A helical glutamate was the most distinctive residue of the site on this bacterial PIN domain-containing protein: a negative charge beside a largely hydrophobic surface, met in the starting nanobody by arginine and tyrosine side chains. All structures and effects described here were computed, not measured.

Target sequence: MNLFFDTSALVKYFHIEEGTEQVTALIHDSDHEVWILGLARTEFISALFKKYRTRVIDSEQLDLAIAGFEVEYTTFNVEPLSPSVTREAEELLKKYGKYEGLRTLDALHLGGFRLLADEGWVFVSADEVLCNTARLEGFKVINPCSQNESSN

Starting nanobody: QVQLVESGGGLVQAGGSLRLSCAASGRTSGIYAMGWFRQAQGKEREFVATIRWRLGATYYTNSVKGRFTISRDDATNTVYLQMNSLKPEDTAIYYCAASTPAGILFFTSEEAYEYWGQGTQVTVSS

Co-folded model of the target and the binder:
Amino acid sequence: MNLFFDTSALVKYFHIEEGTEQVTALIHDSDHEVWILGLARTEFISALFKKYRTRVIDSEQLDLAIAGFEVEYTTFNVEPLSPSVTREAEELLKKYGKYEGLRTLDALHLGGFRLLADEGWVFVSADEVLCNTARLEGFKVINPCSQNESSN
Amino acid sequence: QVQLVESGGGLVQAGGSLRLSCAASGRTSGIYAMGWFRQAQGKEREFVATIRWRLGATYYTNSVKGRFTISRDDATNTVYLQMNSLKPEDTAIYYCAASTPAGILFFTSEEAYEYWGQGTQVTVSS
Repeated sequence: MNLFFDTSALVKYFHIEEGTEQVTALIHDSDHEVWILGLARTEFISALFKKYRTRVIDSEQLDLAIAGFEVEYTTFNVEPLSPSVTREAEELLKKYGKYEGLRTLDALHLGGFRLLADEGWVFVSADEVLCNTARLEGFKVINPCSQNESSN
Repeated sequence: QVQLVESGGGLVQAGGSLRLSCAASGRTSGIYAMGWFRQAQGKEREFVATIRWRLGATYYTNSVKGRFTISRDDATNTVYLQMNSLKPEDTAIYYCAASTPAGILFFTSEEAYEYWGQGTQVTVSS
């Protein structure tokens, strides 16, 4: 099964928080192929440096976190941030920008997914607003922070 | 449940070597990482080294890099810490730790590890 993660879901693999167990199970399943947009790497590295600037981690912890991320990153299928992805994102913004408040980074992730996705692909995001937008496009979605409860 | 049993501690002269072992038993199929922490007298426990199970990647604190080597034996669920060129400042109680699910970027933090051994004393004399 092909799973495409945005940054909100991907970070749960690397940092213990709500949804970490579900994300870990998805990534470690040998029948799954994990996909990300290259932008997710940039966003994740930026988030690590923010933790350093805000003194949540020190310099050694930052270096080790980057090294750990780089090793795991080699296991992911990475879609480059291409002009085609940008065009897909702009189309999505024109469709969902005024009603859903869809913003640039989210549109790039969903646009990258729309460009690649075939039957059976799943978009994985912890941002429920983005998940709802993906559902409106007719995509299968997993929110790792969502409980499997009855539909209300 | 995972049980961790350390061995191999002792007294050694500066410049010498020791090899610590940590045998994991119980529900070991879910172990993602195993590592070593140490606590010198009067100090907080600190990260030493860890090895990730899935990818085999190893990480070390700067003060031991190049001197210590972490390795594993999958057949016995045992992790080793080979400590070479030992210094008096390496004197501490060494604790084995195991993590079973991911949380992998902050593996220098004790909170990333669910299971702990009893500790083994390493004393390095000058």

Numbering ran sequentially along each chain, not by an antibody scheme. The glutamate, target Glu72, initially faced binder Tyr32 in CDR1 and Arg52 and Arg54 in CDR2, while Leu105 and Phe106 in CDR3 lay on the hydrophobic surface.

## Variant 1: P101Y

With P101Y, the predicted affinity of the binder for the target rose. Pro101 in CDR3 had made no lasting contact, whereas the tyrosine rested against target Ile16 and Thr20. Its larger ring probably covered nonpolar surface that proline could not reach. This variant became the incumbent, the best design so far and the basis for further substitution.

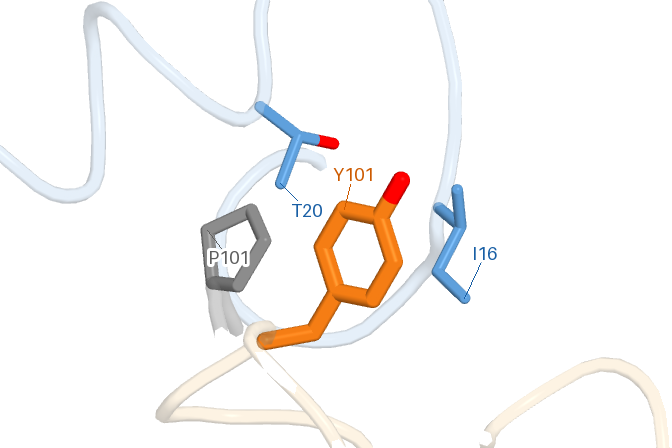
P101Y is shown with the old side chain in gray, the new one in orange, and target Ile16 and Thr20 in blue. Each close-up shows one of several predicted models, with close polar atoms joined by dashes; the text goes by what most predictions agree on, which may be fewer bonds.

## Variant 2: I104V

As a result of I104V, predicted affinity increased, and the substitution was kept. This CDR3 residue lay against target Ile16 both before and after. Valine is branched and nonpolar like isoleucine but one carbon smaller. It may have fitted more easily, although the unchanged contact did not explain the gain.

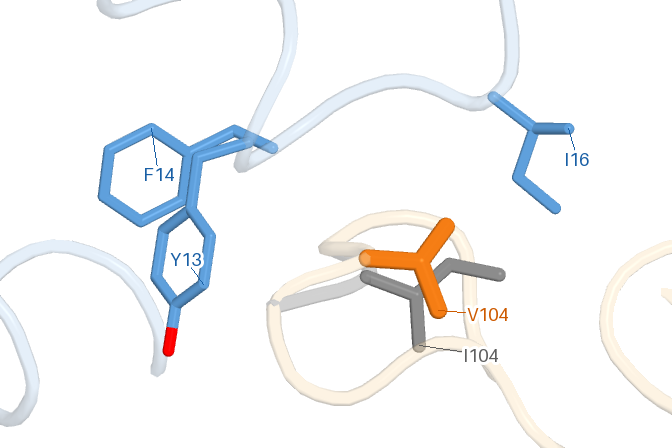
I104V is shown with target Tyr13, Phe14 and Ile16.

## Variant 3: R54Y

Modelled affinity after R54Y stood below that of the incumbent. Arg54 in CDR2 had formed a salt bridge with target Glu72, hydrogen-bonded to Tyr13 and leaned on His28. Tyrosine kept only the His28 contact. Binder Arg52 took up a salt bridge with Glu72, and binder Phe47 and Thr108 replaced Tyr59 against target Leu64, but this apparently did not make up for the lost polar interactions. Arg54 was retained.

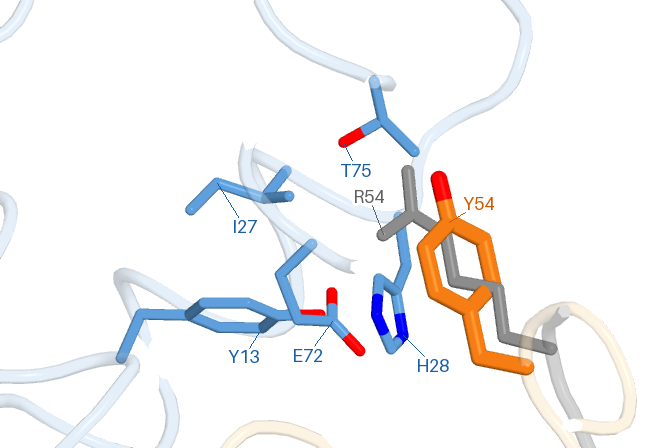
R54Y is shown with target Tyr13, Ile27, His28, Glu72 and Thr75.

## Variant 4: L105D and F106P

The binder was changed by L105D and F106P, and what followed for predicted binding was severe impairment. In CDR3, Leu105 had nestled among target Phe14, Phe44, Ala65, Gly68 and Phe69, its backbone hydrogen-bonded to that of Phe14. Binder Phe106 had covered target His15, Leu48, Lys51, Ile57 and Ala65.

The variant could not be placed reliably on the target, so its contacts were unknown. Burying aspartate among nonpolar groups is costly, and proline both removes the aromatic ring and constrains the backbone. Either could have been responsible, and neither was kept.

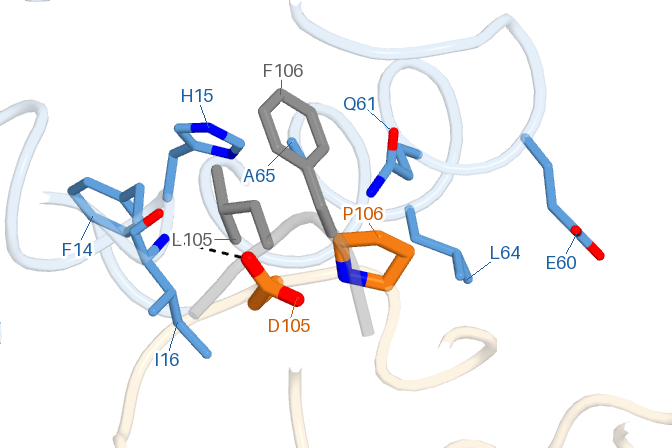
L105D and F106P are shown with target Phe14, His15, Ile16, Glu60, Gln61, Leu64 and Ala65.

## Variant 5: W53L

As for W53L, the binder ended up with better predicted binding, and leucine was carried forward. Neither side chain at this CDR2 position made a persistent contact with the target, but neighbouring Arg54 gained a hydrogen bond to target His28. The benefit was therefore probably indirect, with the smaller residue letting the loop settle differently.

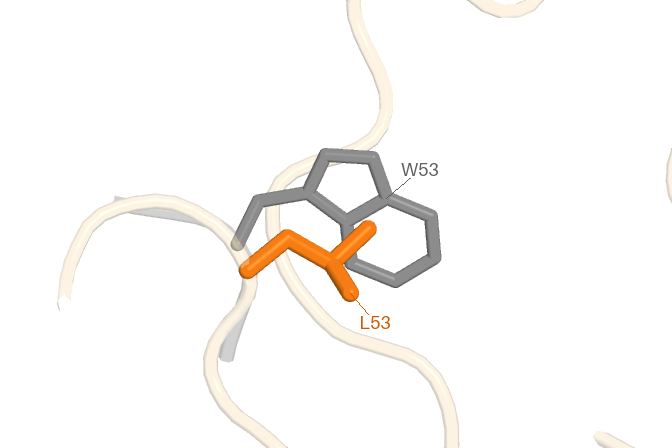
W53L is shown, with no target residue close enough to be drawn.

## Variant 6: T100P

With T100P, computed affinity stayed about where it was. Neither threonine nor proline at this CDR3 position engaged the target steadily. Binder Ala102 lost its contact with target Tyr13 at no evident net cost. The loop seemed to tolerate the more rigid residue, but the incumbent was unchanged.

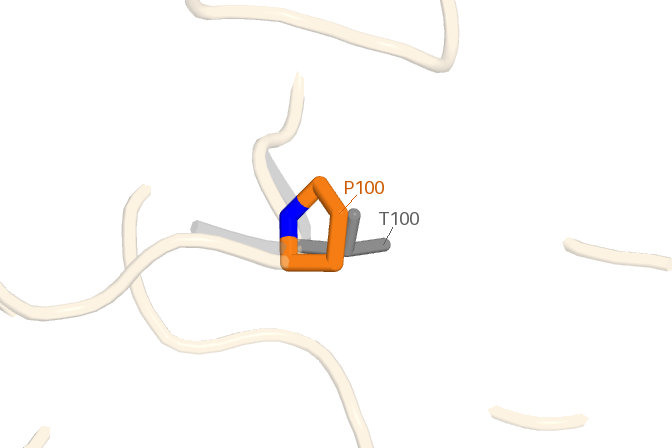
T100P is shown, with no target residue near enough to appear.

## Variant 7: R52N and T100P

As a result of R52N and T100P, predicted affinity increased. Arg52 in CDR2 had no stable contact in the incumbent, whereas Asn52 hydrogen-bonded to target Glu72. In CDR3, Pro100 grazed target Thr24, Tyr101 gained contact with that same residue, and Ala102 again left target Tyr13.

Because T100P alone had made little difference to the same incumbent, R52N was the likely source of the gain, though cooperation remained possible. A short amide may have been better placed to meet the carboxylate than a long, flexible arginine. Both substitutions were kept.

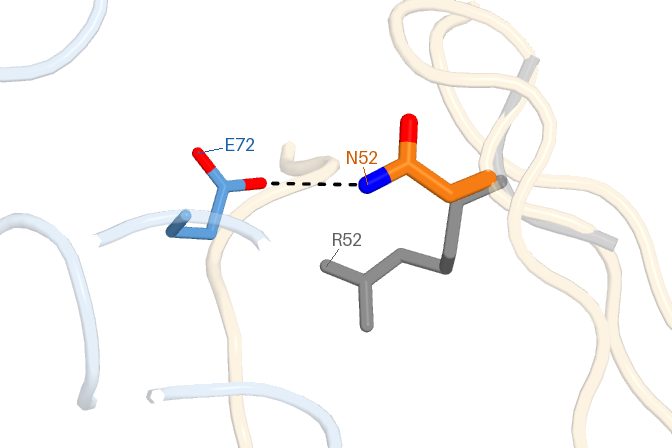
R52N is shown with target Glu72.

## Variant 8: Y59G and P100T

Predicted affinity after Y59G and P100T stood far below that of the incumbent. Tyr59 in CDR2 had lain along a target helix, across Leu64, Ala67 and Gly68, while glycine only brushed Leu64. Binder residues 100 and 101 lost touch with target Thr24, and binder Leu105 lost target Gly68 and Phe69.

Alanine and glycine leave a flat patch on a helix that suits an aromatic ring. Since exchanging threonine and proline at binder position 100 had earlier mattered little, losing the ring was the more plausible cause, although Y59G was not tested alone. Both substitutions were discarded.

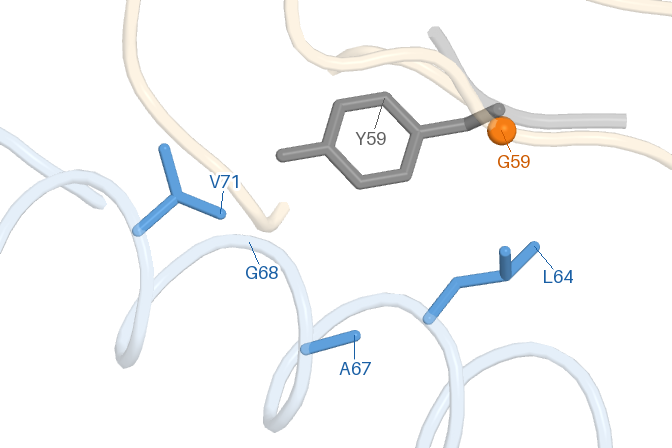
Y59G is shown with target Leu64, Ala67, Gly68 and Val71.

## Variant 9: I31L and L55H

The binder was changed by I31L and L55H, and modelled binding was impaired. Position 31 in CDR1 had no regular contact with either side chain. Leu55 in CDR2 had rested on target Val71, Glu72 and Thr75, whereas histidine kept Val71 and hydrogen-bonded to Glu72. Binder Arg54 lost both its salt bridge to Glu72 and its hydrogen bond to target Tyr13, and binder Leu105 left target Gly68.

Histidine may have competed for the glutamate while giving up nonpolar contact, but its effect was not separated from that of I31L. Neither was adopted.

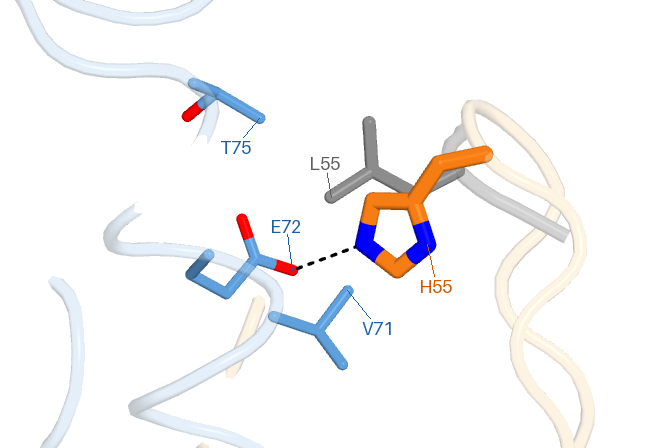
L55H is shown with target Val71, Glu72 and Thr75.

## Variant 10: Y32N and G103M

As for Y32N and G103M, the binder was predicted to bind far worse. Tyr32 in CDR1 had pressed against target His28, which asparagine scarcely reached. Gly103 in CDR3 had lightly touched target Tyr13, Phe14 and Glu72, while methionine extended onto Phe14, Ala65 and Gly68. Binder Leu105 exchanged target Gly68 and Phe69 for His15, and binder Phe106 lost target Leu48.

Methionine may have crowded a surface that Leu105 already used, and removal of the tyrosine ring may also have contributed. The incumbent remained in place.

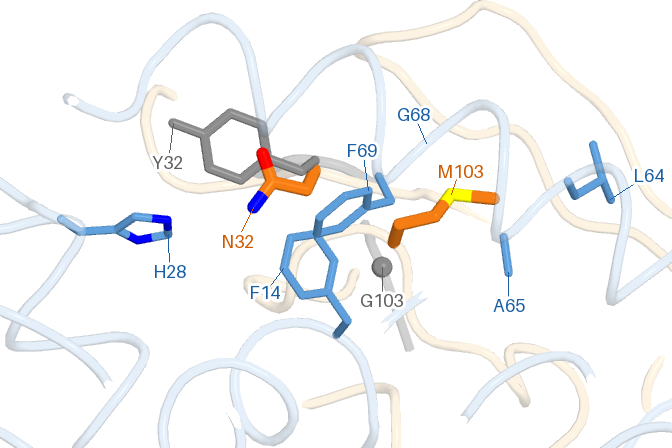
G103M and Y32N are shown with target Phe14, His28, Leu64, Ala65, Gly68 and Phe69, with the old binder laid onto the new pose.

## Variant 11: P100I and F106W

With P100I and F106W, predicted affinity fell sharply. In CDR3, Ile100 only skimmed target Thr24 and His28. Trp106 kept target His15 and Lys51 and reached Val56, but gave up Leu48, Ile57 and Ala65.

The whole binder shifted. Its Leu55 gained target Ala67, and its Tyr59 met target Glu60 and hydrogen-bonded to Asp58. Hydrogen bonds were lost from binder Asn52 to target Glu72 and from binder Arg54 to target Tyr13 and His28. The indole may have been too bulky for the space phenylalanine filled, although Ile100 could also have altered the loop. Both were dropped.

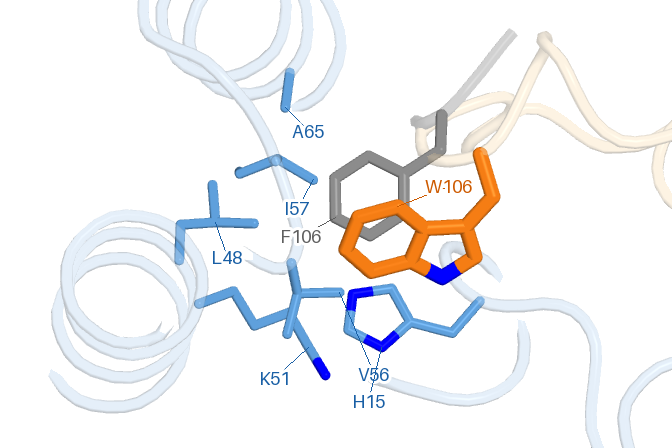
F106W is shown with target His15, Leu48, Lys51, Val56, Ile57 and Ala65.

## Variant 12: G30S

Following G30S, computed affinity held roughly steady. Neither residue at this CDR1 position made a sustained contact, so the added hydroxyl presumably found no partner on the target. Gly30 stayed in the incumbent.

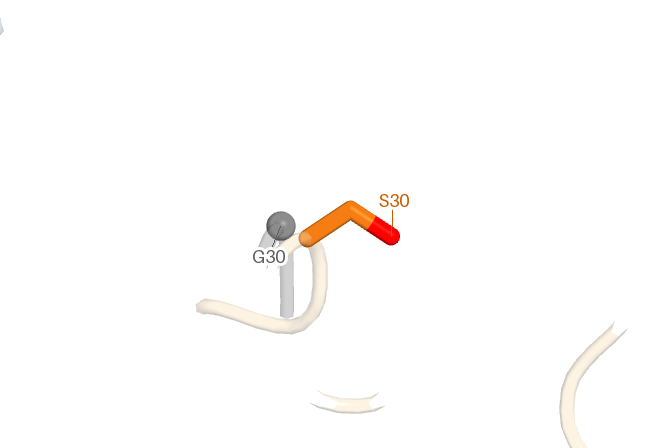
G30S is shown, with no target residue within drawing range.

## Variant 13: P100N and A112N

Expected affinity after P100N and A112N stood about level with that of the incumbent. In CDR3, Asn100 lost the faint contact that proline had made with target Thr24, while Asn112 settled against target Ile16, which alanine had only grazed. These changes may have cancelled, or both may have been unimportant. Neither was carried forward.

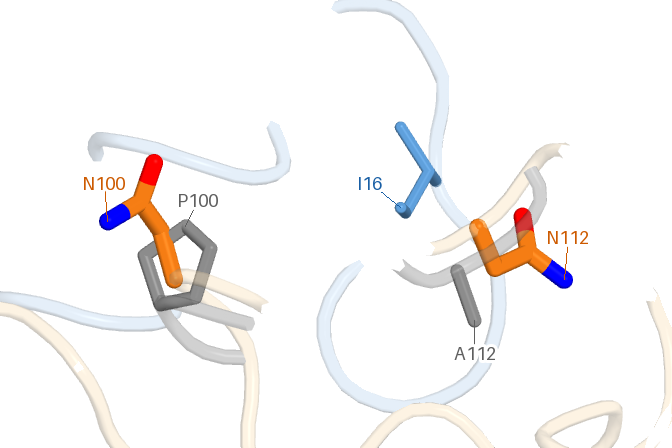
A112N and P100N are shown with target Ile16.

## Variant 14: N52S

The binder was changed by N52S, and what followed was weaker predicted binding. The hydrogen bond from this CDR2 position to target Glu72 disappeared, probably because serine was too short to reach. Binder Tyr59, Tyr101 and Phe106 also lost target Leu64, Thr24 and Ala65, respectively. Together with the earlier replacement of arginine, this suggested that reach and geometry mattered more here than charge. Asn52 was retained.

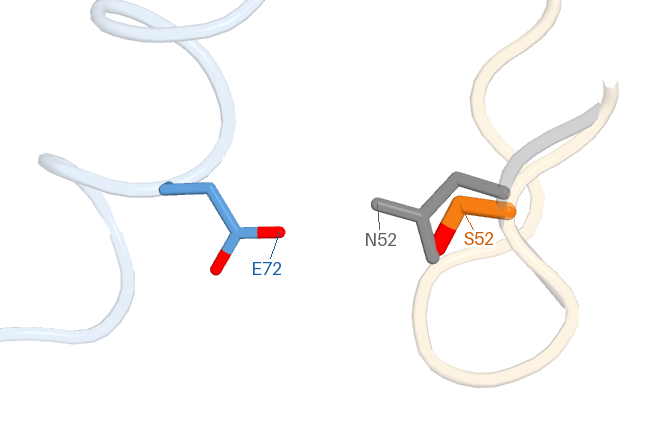
N52S is shown with target Glu72.

## Variant 15: A33S and A112K

As for A33S and A112K, the binder ended up with better modelled binding, and both were kept. Ser33 in CDR1, like alanine, had no steady partner on the target. Its neighbour Tyr32, however, came to lie against target Glu72 and hydrogen-bonded to both Glu72 and Tyr13, while binder Arg54 released target Tyr13 and His28. Lys112 in CDR3 made fuller contact with target Ile16 than alanine had, presumably through its aliphatic stem.

Either the rearrangement around Tyr32 or the added packing could have helped, and the two substitutions were not tested separately.

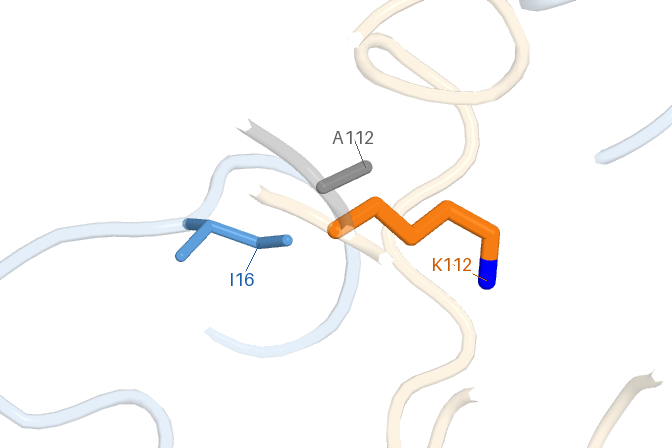
A112K is shown with target Ile16.

## The resulting design

Variant 15 was the best overall, carrying A33S, R52N, W53L, T100P, P101Y, I104V and A112K. Its predicted binding was far better than that of the starting nanobody, and its interface was modelled with confidence.

Final sequence: QVQLVESGGGLVQAGGSLRLSCAASGRTSGIYSMGWFRQAQGKEREFVATINLRLGATYYTNSVKGRFTISRDDATNTVYLQMNSLKPEDTAIYYCAASPYAGVLFFTSEEKYEYWGQGTQVTVSS

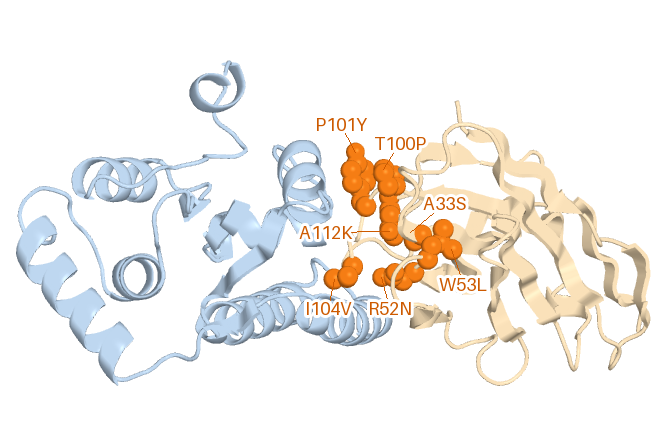
The final complex is shown with the target in pale blue, the binder in pale orange, and side chains that differ from the start as orange spheres.

The predictions favored a hydrophobic CDR3 around target residues 13 to 16. In the final model, the binder's Gly103 paired its backbone with that of target Tyr13, as its Val104 and Leu105 did with target Phe14. The side chains had changed partners relative to earlier models: binder Val104 covered target Phe14, Ala65 and Gly68, binder Leu105 reached target Leu48 and Lys51 while keeping Phe44, and binder Phe106 lay on target His15 and Ile16. An aromatic ring at binder position 101 extended this surface across target Ile16, Thr20 and Thr24.

Around target Glu72, the favored design used well-placed neutral hydrogen-bond donors, binder Asn52 and Tyr32. Binder Arg54 had outperformed tyrosine but was absent from the final contacts. Along the same target helix, the predictions favored keeping the binder's nonpolar Leu55 against Val71 and Thr75, and its flat Tyr59 over Ala67 and Gly68.

They disfavored shortening binder residue 52 to serine. From paired substitutions, where the cause was less certain, they also argued against aspartate at 105, proline or tryptophan at 106, a long side chain at 103, histidine at 55, and removal of the aromatic rings at 32 and 59.